Q: What is the target, and where does the binder sit?

A: The target is an Fe-S metabolism associated domain-containing protein from Gammaproteobacteria. Its site is mostly helices and loops, which a 94-residue minibinder meets with its third and fourth helices and the loop between them. All structures and binding effects here are model predictions, so experiments might show something different.

Q: The target sequence is: MTGLTLLMVDTDQTLQQIKQQQLPILIQTTDWQSKYRILMQLGKGVPAFTTDLQRDEFLIAGCDSKAWLLHEYHQQSGRHYWAFDSEARIIKGLVLLALCQLNGLTNTELVQINFSQLFALPGVQQNLSPSRQNGLHAVLKKLSQQAGLPG

The starting binder is: NKEIDRLFKKALDLLKFIIERQGLKGLDEVEDFRKSVGGLSLDEAEKLTTDIDVFSERVMQAWNDDDDEAFDAFMRFNKAVMRLRELIKELKAQ

In silico complex, binder last:
């Protein structure tokens, strides 16, 4: 209980820091190779799940490299929260950046999000190796399912 | 297939370059992958491509990001793996 609760709180705090510090830099960066580098740094700089939190129940099916996605829907507030880790640094960076948009949203707010564009960074996504492309598709599908969206 | 073998060799040479340049340890599987190249069926080549791509994540986990030459090599590695996947898919469709 304490470990999982701490992970969810720490993740939300980390996402707030990413929104304030890294996201503006990424938006202002114009070339895709520099964006790729920033995303790798982001994935490296966020602590990995501890071994006790790397549970099979959190594993995302269809990822060649291991990835864990935790989801909580808080009934009292009606808000969704996630935590994510991946063995692939670029995937971790991309997903954490996407979670900056999603964390704390209600069902009504989530239906306004264009999930087909969630990981859209021109050039970066097209230069991911096949295993990383497959991993992103698996994460997107799981996020959509957990958000209660079709498809 | 000579082009598949060439692309595997290129991809693995690029990973080895990164490993040596960055002084990374515990990544000797790159030599095991090199021994697996040659005489592969298309299904075996597809699996090897995936195994090499997944292995590259361990290289990236250990990597120091301030090295432009290692970064360029990694981008060339990604392109070689993408070309491998494309070529294997084309050949399986024949």
């Amino acid at each position: 209980m304490t470990g999982l609760t701490l992970l969810m709180v720490d993740t939300d705090q980390t996402l707030q820091q990413i929104k304030q510090q890294q996201l503006p830099i990424l938006i202002q960066t114009t070339d895709w190779q520099s964006k790729y580098r920033i995303l790798m740094q982001l994935g490296k700089g966020v602590p990995a799940f501890t071994t006790d939190l790397q549970r099979d129940e959190f594993l995302i099916a269809g990822c060649d490299s291991k990835a864990w996605l935790l989801h909580e829907y808080h009934q009292q507030s009606g808000r969704h929260y996630w935590a994510f880790d991946s063995e692939a640094r670029i995937i971790k960076g991309l997903v954490l950046l996407a979670l900056c948009q999603l964390n704390g949203l209600t069902n009504t707010e989530l239906v306004q999000i264009n999930f087909s564009q969630l990981f859209a960074l021109p050039g970066v996504q097209q230069n991911l190796s096949p295993s990383r492309q497959n991993g992103l598709h698996a994460v997107l599908k799981k996020l959509s399912q957990q958000a209660g969206l079709p498809g | 297939n000579k082009e598949i073998d060439r692309l595997f060799k290129k991809a693995l040479d690029l990973l080895k370059f990164i490993i040596e340049r960055q002084g990374l340890k515990g990544l000797d599987e790159v030599e095991d992958f090199r021994k697996s190249v040659g005489g592969l069926s298309l299904d075996e080549a597809e699996k090897l491509t995936t195994d090499i791509d997944v292995f590259s994540e361990r290289v990236m986990q250990a990597w120091n990001d301030d090295d432009d030459e290692a970064f360029d090599a990694f981008m060339r590695f990604n392109k070689a793996v993408m070309r491998l996947r494309e070529l294997i898919k084309e050949l399986k469709a024949q």

What does the first round, Asp65→Leu in the binder, do?

A: Asp65, in the connecting loop, rests against target Gln41 and forms a salt bridge with Arg89. The calculation is about indifferent to the substitution, so the start remains the reference, the best design so far. Leucine contacts target Met40, Gln41 and Arg89, and its backbone hydrogen-bonds to Arg37, which may offset the lost charge pair.

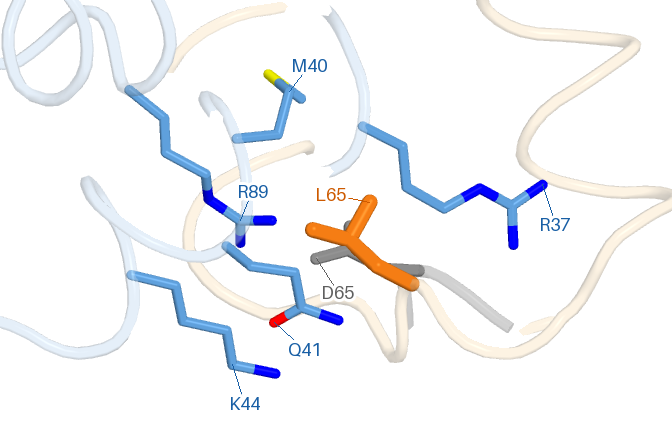
Asp65→Leu near target Met40, Gln41 and Arg89, with the old side chain gray, the new one orange and target residues blue. Dashes in these pictures mark polar contacts in a single prediction; the text follows the consensus of the predictions, so the two can differ.

Q: What about Glu57→Asp?

A: Glu57, on helix 3, lies against target Ala88 and pairs with Arg132. The substitution is favored by the calculation and enters the reference. Aspartate keeps the Ala88 contact and the salt bridge while adding a hydrogen bond to target Ser65. The shorter acid seems to fit this polar spot better.

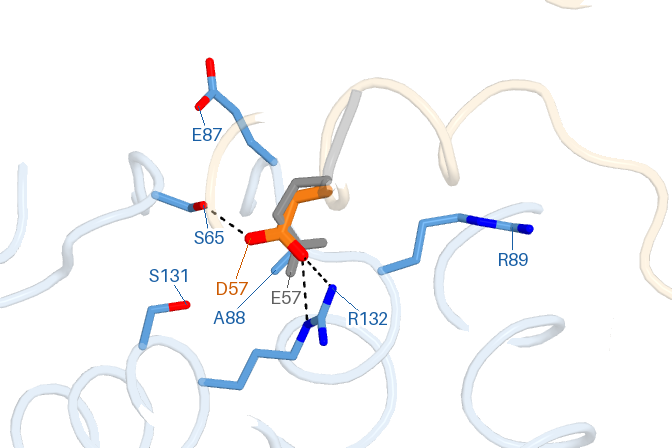
Glu57→Asp beside target Ser65, Ala88 and Arg132.

Q: And Asp67→Asn + Lys79→Leu?

A: Loop residue Asp67 only grazes target Arg37, as Lys79 on helix 4 does target Asn127. The pair is disfavored. Asn67 stays peripheral and Leu79 finds no lasting partner. Binder Asp66 gains a salt bridge to target Arg37, but binder Asp65 loses its bridge to target Arg89. That loss may matter, though neither substitution can be blamed alone.

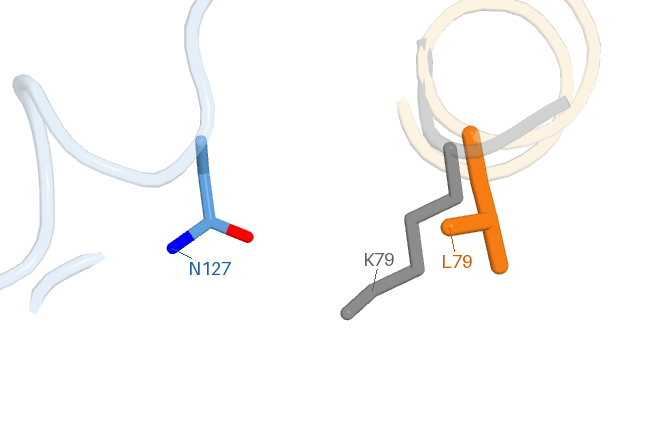
Lys79→Leu near target Asn127.

Q: How does Asp67→Ser + Phe71→Tyr fare?

A: While Asp67 is marginal, Phe71 on helix 4 lies across target Gln33, Tyr36 and Arg37. The calculation strongly disfavors this round. Ser67 remains marginal, tyrosine trades target Gln33 for Met40, and binder Asp65 again loses its bridge to target Arg89. The hydroxyl may displace the ring, but the loop change could also contribute.

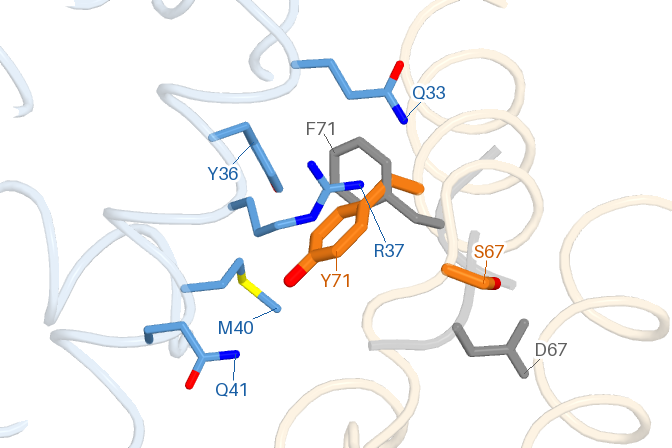
Asp67→Ser + Phe71→Tyr with target Gln33, Tyr36, Arg37 and Met40.

Q: What happens with Asp65→Glu?

A: In the reference, Asp65 touches target Gln41, pairs with Arg89 and hydrogen-bonds through its backbone to Arg37. Glutamate is favored and carried forward. It keeps the salt bridge while resting on target Arg37, Met40 and Gln41, so in this setting its extra methylene plausibly allows broader packing alongside the charge pair.

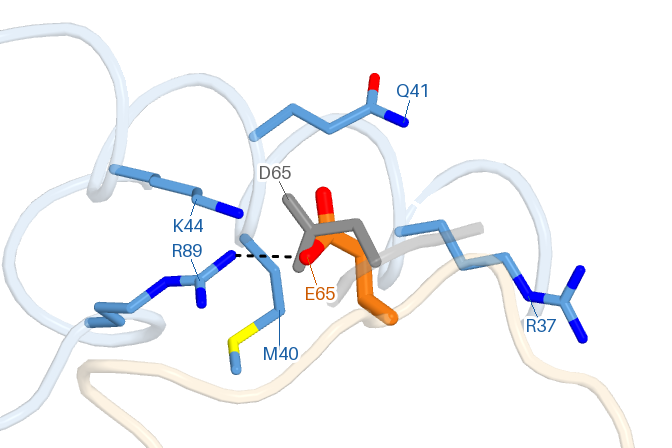
Asp65→Glu among target Arg37, Met40, Gln41 and Arg89.

Q: And Gln61→Arg?

A: Gln61, on helix 3, hydrogen-bonds to the backbone of target Glu87, and its own backbone bonds to target Arg89. Arginine is disfavored by the calculation. It loses both bonds and merely brushes the target. A longer, positive side chain probably sits poorly so near target Arg89.

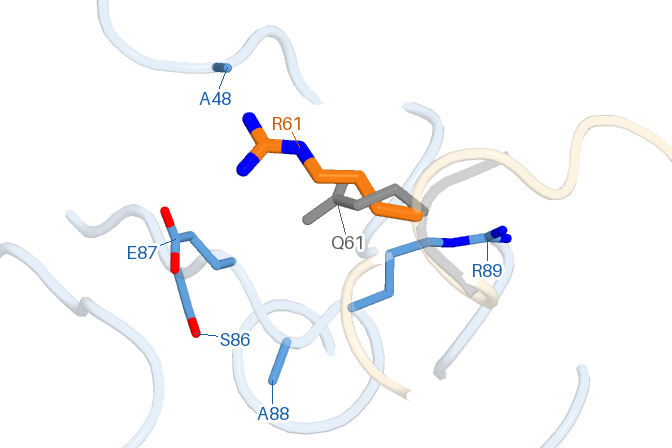
Gln61→Arg near target Ser86, Glu87 and Arg89.

Q: What comes of Phe71→Glu?

A: The phenylalanine ring covers target Gln33, Tyr36 and Arg37. Glutamate is strongly disfavored. The variant cannot be placed reliably on the target, so its contacts are unknown. Despite the nearby arginine, this patch probably needs nonpolar cover, and burying a carboxylate is costly.

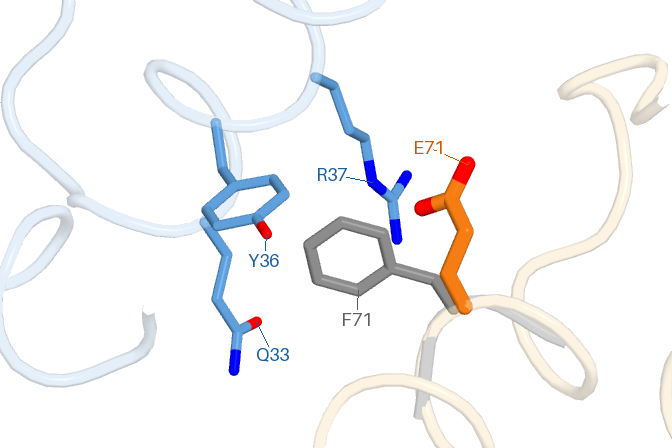
Phe71→Glu, laid onto the reference's pose, with target Gln33, Tyr36 and Arg37.

Q: What does Thr50→Tyr do?

A: Thr50, on helix 3, leans on target Asp64. The calculation disfavors the substitution. Tyrosine hydrogen-bonds to that aspartate and reaches target Ser131, but binder Asp53 loses its packing on Ser131, and binder Gln61 its bond to target Glu87. The ring may gain contacts at other residues' expense.

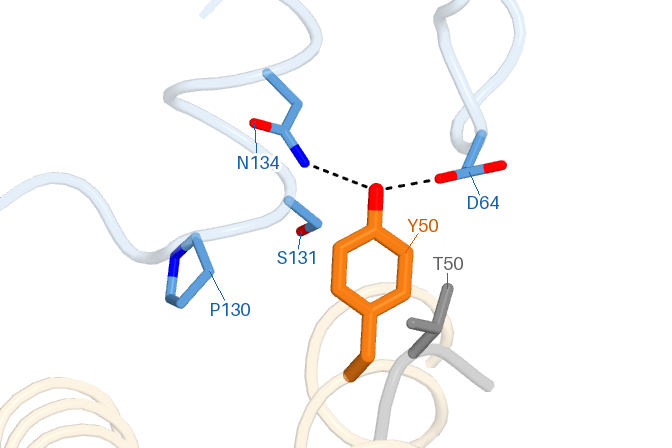
Thr50→Tyr beside target Asp64 and Ser131.

Q: How about Ala62→Leu?

A: Ala62, at the end of helix 3, has only a glancing contact with target Arg89. Leucine is disfavored here. It finds no stable partner, while the backbone of binder Trp63 loses a hydrogen bond to target Arg89 and binder Glu65 stops resting on target Arg37. The added bulk may disturb the adjoining loop.

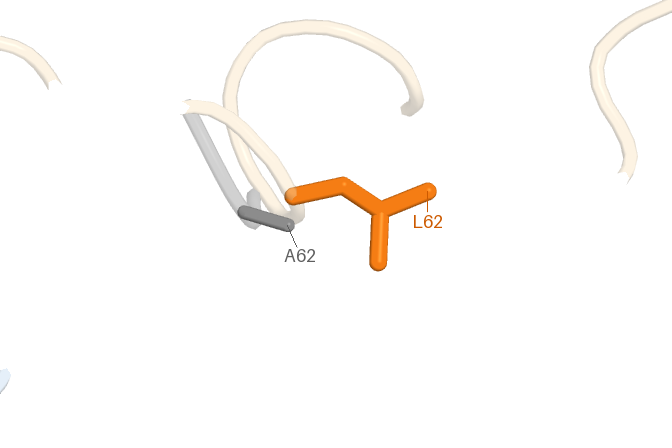
Ala62→Leu, with no target residue close enough to be drawn.

Q: And Glu65→Asp + Asp66→Glu?

A: Glu65 lies on target Arg37, Met40 and Gln41 and pairs with Arg89, while its loop neighbor Asp66 hydrogen-bonds to target Gln41. Swapping the two acids is disfavored by the calculation. Asp65 bridges to target Lys44 and Arg89 but packs only against Gln41, and Glu66 bonds to target Arg37 through its backbone. Farther off, binder Asp53 and Ser56 lose hydrogen bonds to target Ser131 and Arg132, respectively. Those losses may outweigh the added salt bridge.

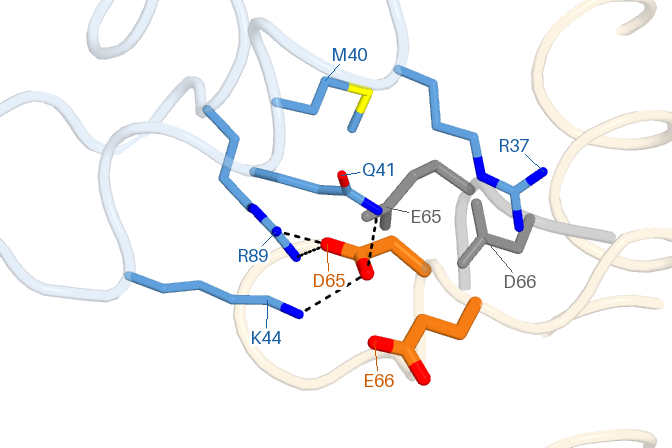
Glu65→Asp + Asp66→Glu with target Arg37, Gln41, Lys44 and Arg89.

Q: What happens with Asp53→Glu + Trp63→Phe?

A: Asp53, on helix 3, hydrogen-bonds to target Ser129 and Ser131 and pairs with Arg132. Trp63, in the loop, touches target Met40 and bonds through its backbone to Arg89. The calculation favors the pair, and both join the reference. Glu53 gives up target Ser131 but keeps Ser129 and the salt bridge, and now lies along Arg132. Phe63 retains only the backbone bond, while binder Phe74 picks up target Met40 and binder Met75 reaches target Gln33. Helix 4 may settle more closely, though the credit cannot be divided between the substitutions.

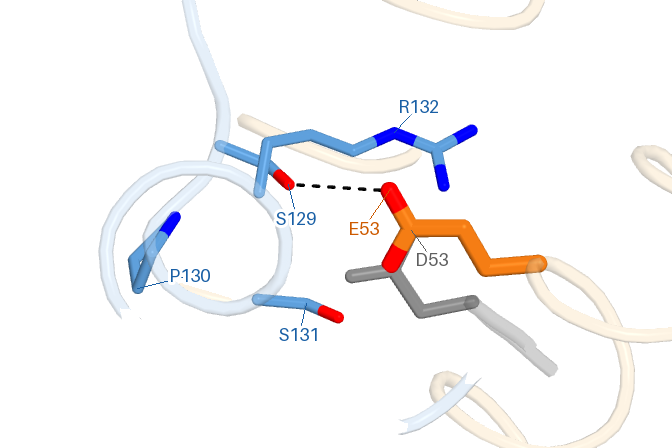
Asp53→Glu beside target Ser129, Ser131 and Arg132.

Q: What about Glu53→Leu + Phe63→Tyr?

A: Glu53 holds target Ser129 and Arg132, and the Phe63 backbone bonds to target Arg89. This combination is heavily disfavored. Leucine still touches Arg132 but can form neither the hydrogen bond nor the salt bridge. Tyrosine keeps the backbone bond and adds target Met40. Losing the acid is the likelier cause, although the round does not isolate it.

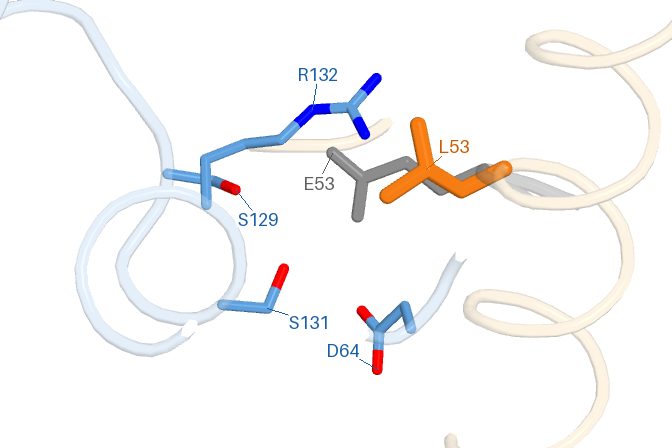
Glu53→Leu near target Ser129, Ser131 and Arg132.

Q: How does Asp57→Gln fare?

A: Asp57 hydrogen-bonds to target Ser65, sits against Ala88 and pairs with Arg132. The calculation strongly disfavors glutamine and yields no dependable arrangement of the complex. Since the similarly sized glutamate forms a salt bridge here in the starting design, the missing negative charge is the probable reason.

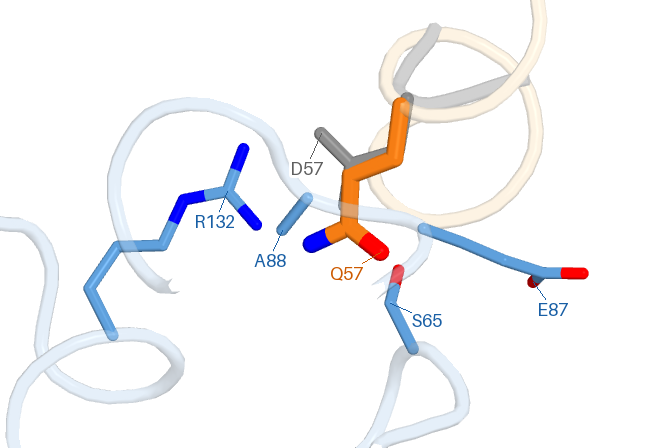
Asp57→Gln, laid onto the reference's pose, with target Ser65, Ala88 and Arg132.

Q: And Val54→Asn + Phe63→Trp?

A: Val54, on helix 3, rests on target Asp64, and Phe63 contributes its backbone bond to target Arg89. Together the substitutions are disfavored by a wide margin. Asn54 hydrogen-bonds to target Ser65 instead, and Trp63 touches target Met40 without the backbone bond. Binder Phe71 and Phe74 both lose target Tyr36, suggesting that helix 4 shifts. Either substitution could be responsible.

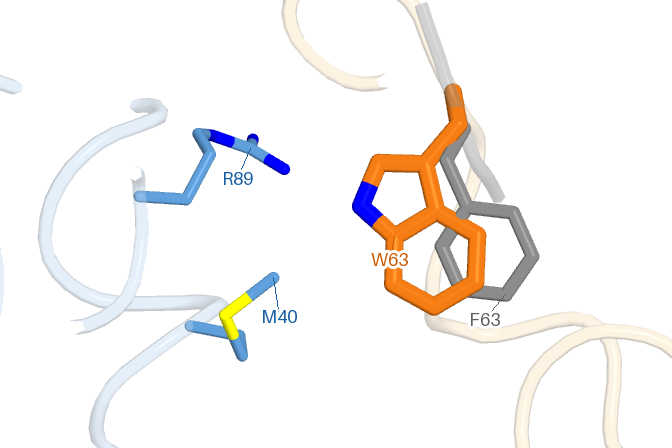
Phe63→Trp near target Met40 and Arg89.

Q: What does Glu65→Asp do on its own?

A: In the current reference, Glu65 pairs with target Lys44 and Arg89, touches Arg37 and Gln41, and bonds through its backbone to Arg37. Aspartate is neither favored nor disfavored to any clear degree, so glutamate stays. The shorter acid keeps both salt bridges, the backbone bond and the Gln41 contact. Glutamate's earlier advantage seems to depend on its surroundings, perhaps because it no longer reaches target Met40 in this reference.

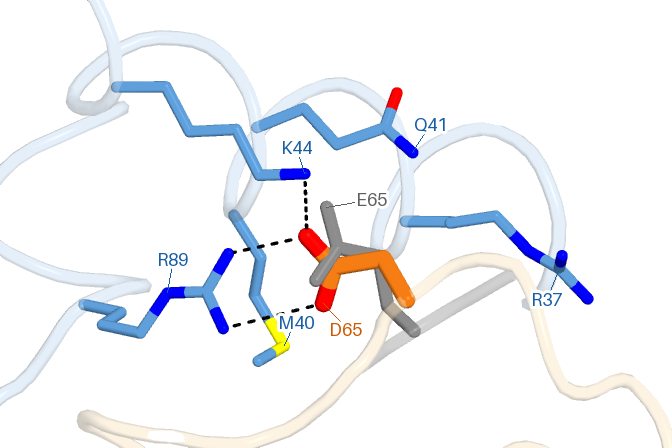
Glu65→Asp among target Arg37, Gln41, Lys44 and Arg89.

Q: How about Phe71→Ile?

A: Phe71 still spans target Gln33, Tyr36 and Arg37. Isoleucine is disfavored by the calculation. It reaches only Gln33, while binder Phe74 loses target Met40 and binder Met75 loses target Tyr36. A short, branched side chain apparently cannot cover this patch, even though it is nonpolar.

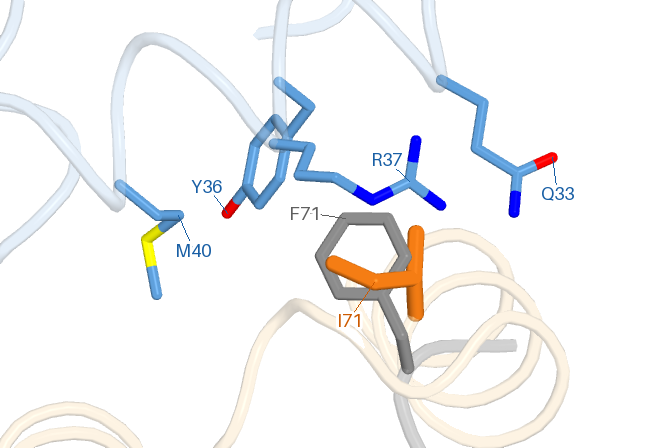
Phe71→Ile with target Gln33, Tyr36, Arg37 and Met40.

Q: And Arg58→Lys + Phe71→Met?

A: Arg58, on helix 3, just skims target Glu87, and Phe71 has the same partners as before. The calculation shows no clear preference, leaving the reference unchanged. Lys58 stays at the margin, and methionine contacts target Gln33, Tyr36 and Arg37 as the ring does. That suggests nonpolar reach matters more here than aromaticity.

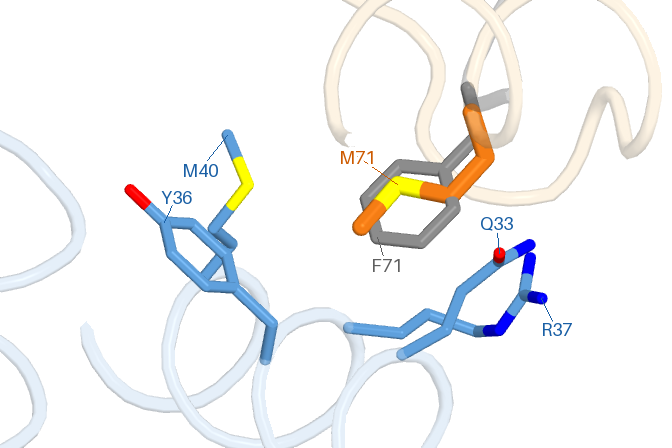
Phe71→Met with target Gln33, Tyr36 and Arg37.

Q: What comes of Asp57→Phe?

A: Asp57 sits between target Ser65, Ala88 and Arg132. Phenylalanine is strongly disfavored, and the predicted placement is too uncertain to give contacts. A bulky, uncharged ring can replace neither the hydrogen bond nor the salt bridge, and it probably crowds the site too.

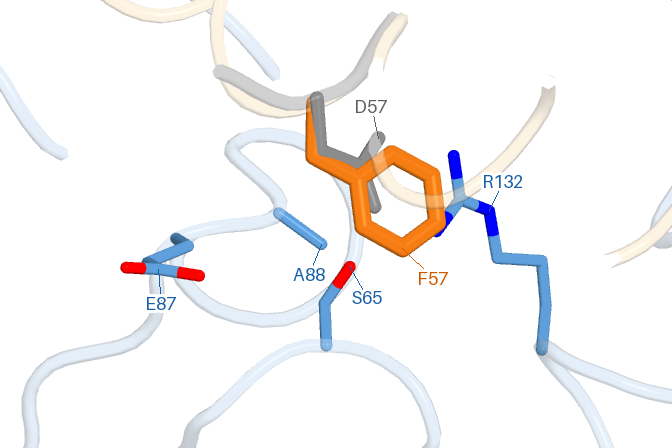
Asp57→Phe, laid onto the reference's pose, with target Ser65, Ala88 and Arg132.

Q: Which design ranks best overall?

A: It is the one carrying Asp53→Glu + Glu57→Asp + Trp63→Phe + Asp65→Glu. The calculation strongly favors it over the start and predicts its interface with confidence.

Its sequence is: NKEIDRLFKKALDLLKFIIERQGLKGLDEVEDFRKSVGGLSLDEAEKLTTDIEVFSDRVMQAFNEDDDEAFDAFMRFNKAVMRLRELIKELKAQ

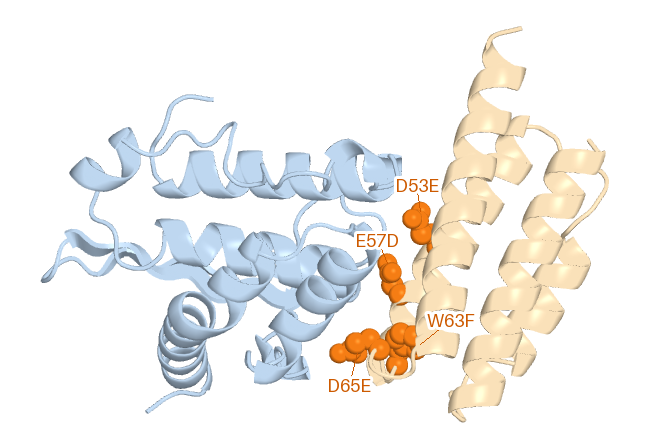
The whole final complex, with the target pale blue, the binder pale orange and the side chains that differ from the start as orange spheres.

Q: What does this target want from a binder?

A: The predictions favor acids facing the target's basic residues. On helix 3, binder Glu53 and Asp57 share target Arg132, with the shorter acid preferred at 57. In the loop, binder position 65 pairs with target Lys44 and Arg89. Glutamate does at least as well as aspartate there, though the position is tolerant, since leucine matches aspartate in the starting design. Binder Asp68 adds a salt bridge to target Arg37.

They also favor a nonpolar face on helix 4, where binder Phe71, Phe74 and Met75 gather around target Tyr36. Position 71 needs the reach of phenylalanine or methionine. Binder Gln61 supplies a hydrogen bond to the backbone of target Glu87, and binder Phe63 is favored in combination with Glu53.

The predictions argue against removing the acid at binder position 57, and probably at 53, against glutamate or isoleucine at 71, and against arginine at 61. Tyrosine at 50 and leucine at 62 are also disfavored, apparently because their bulk costs other residues their contacts.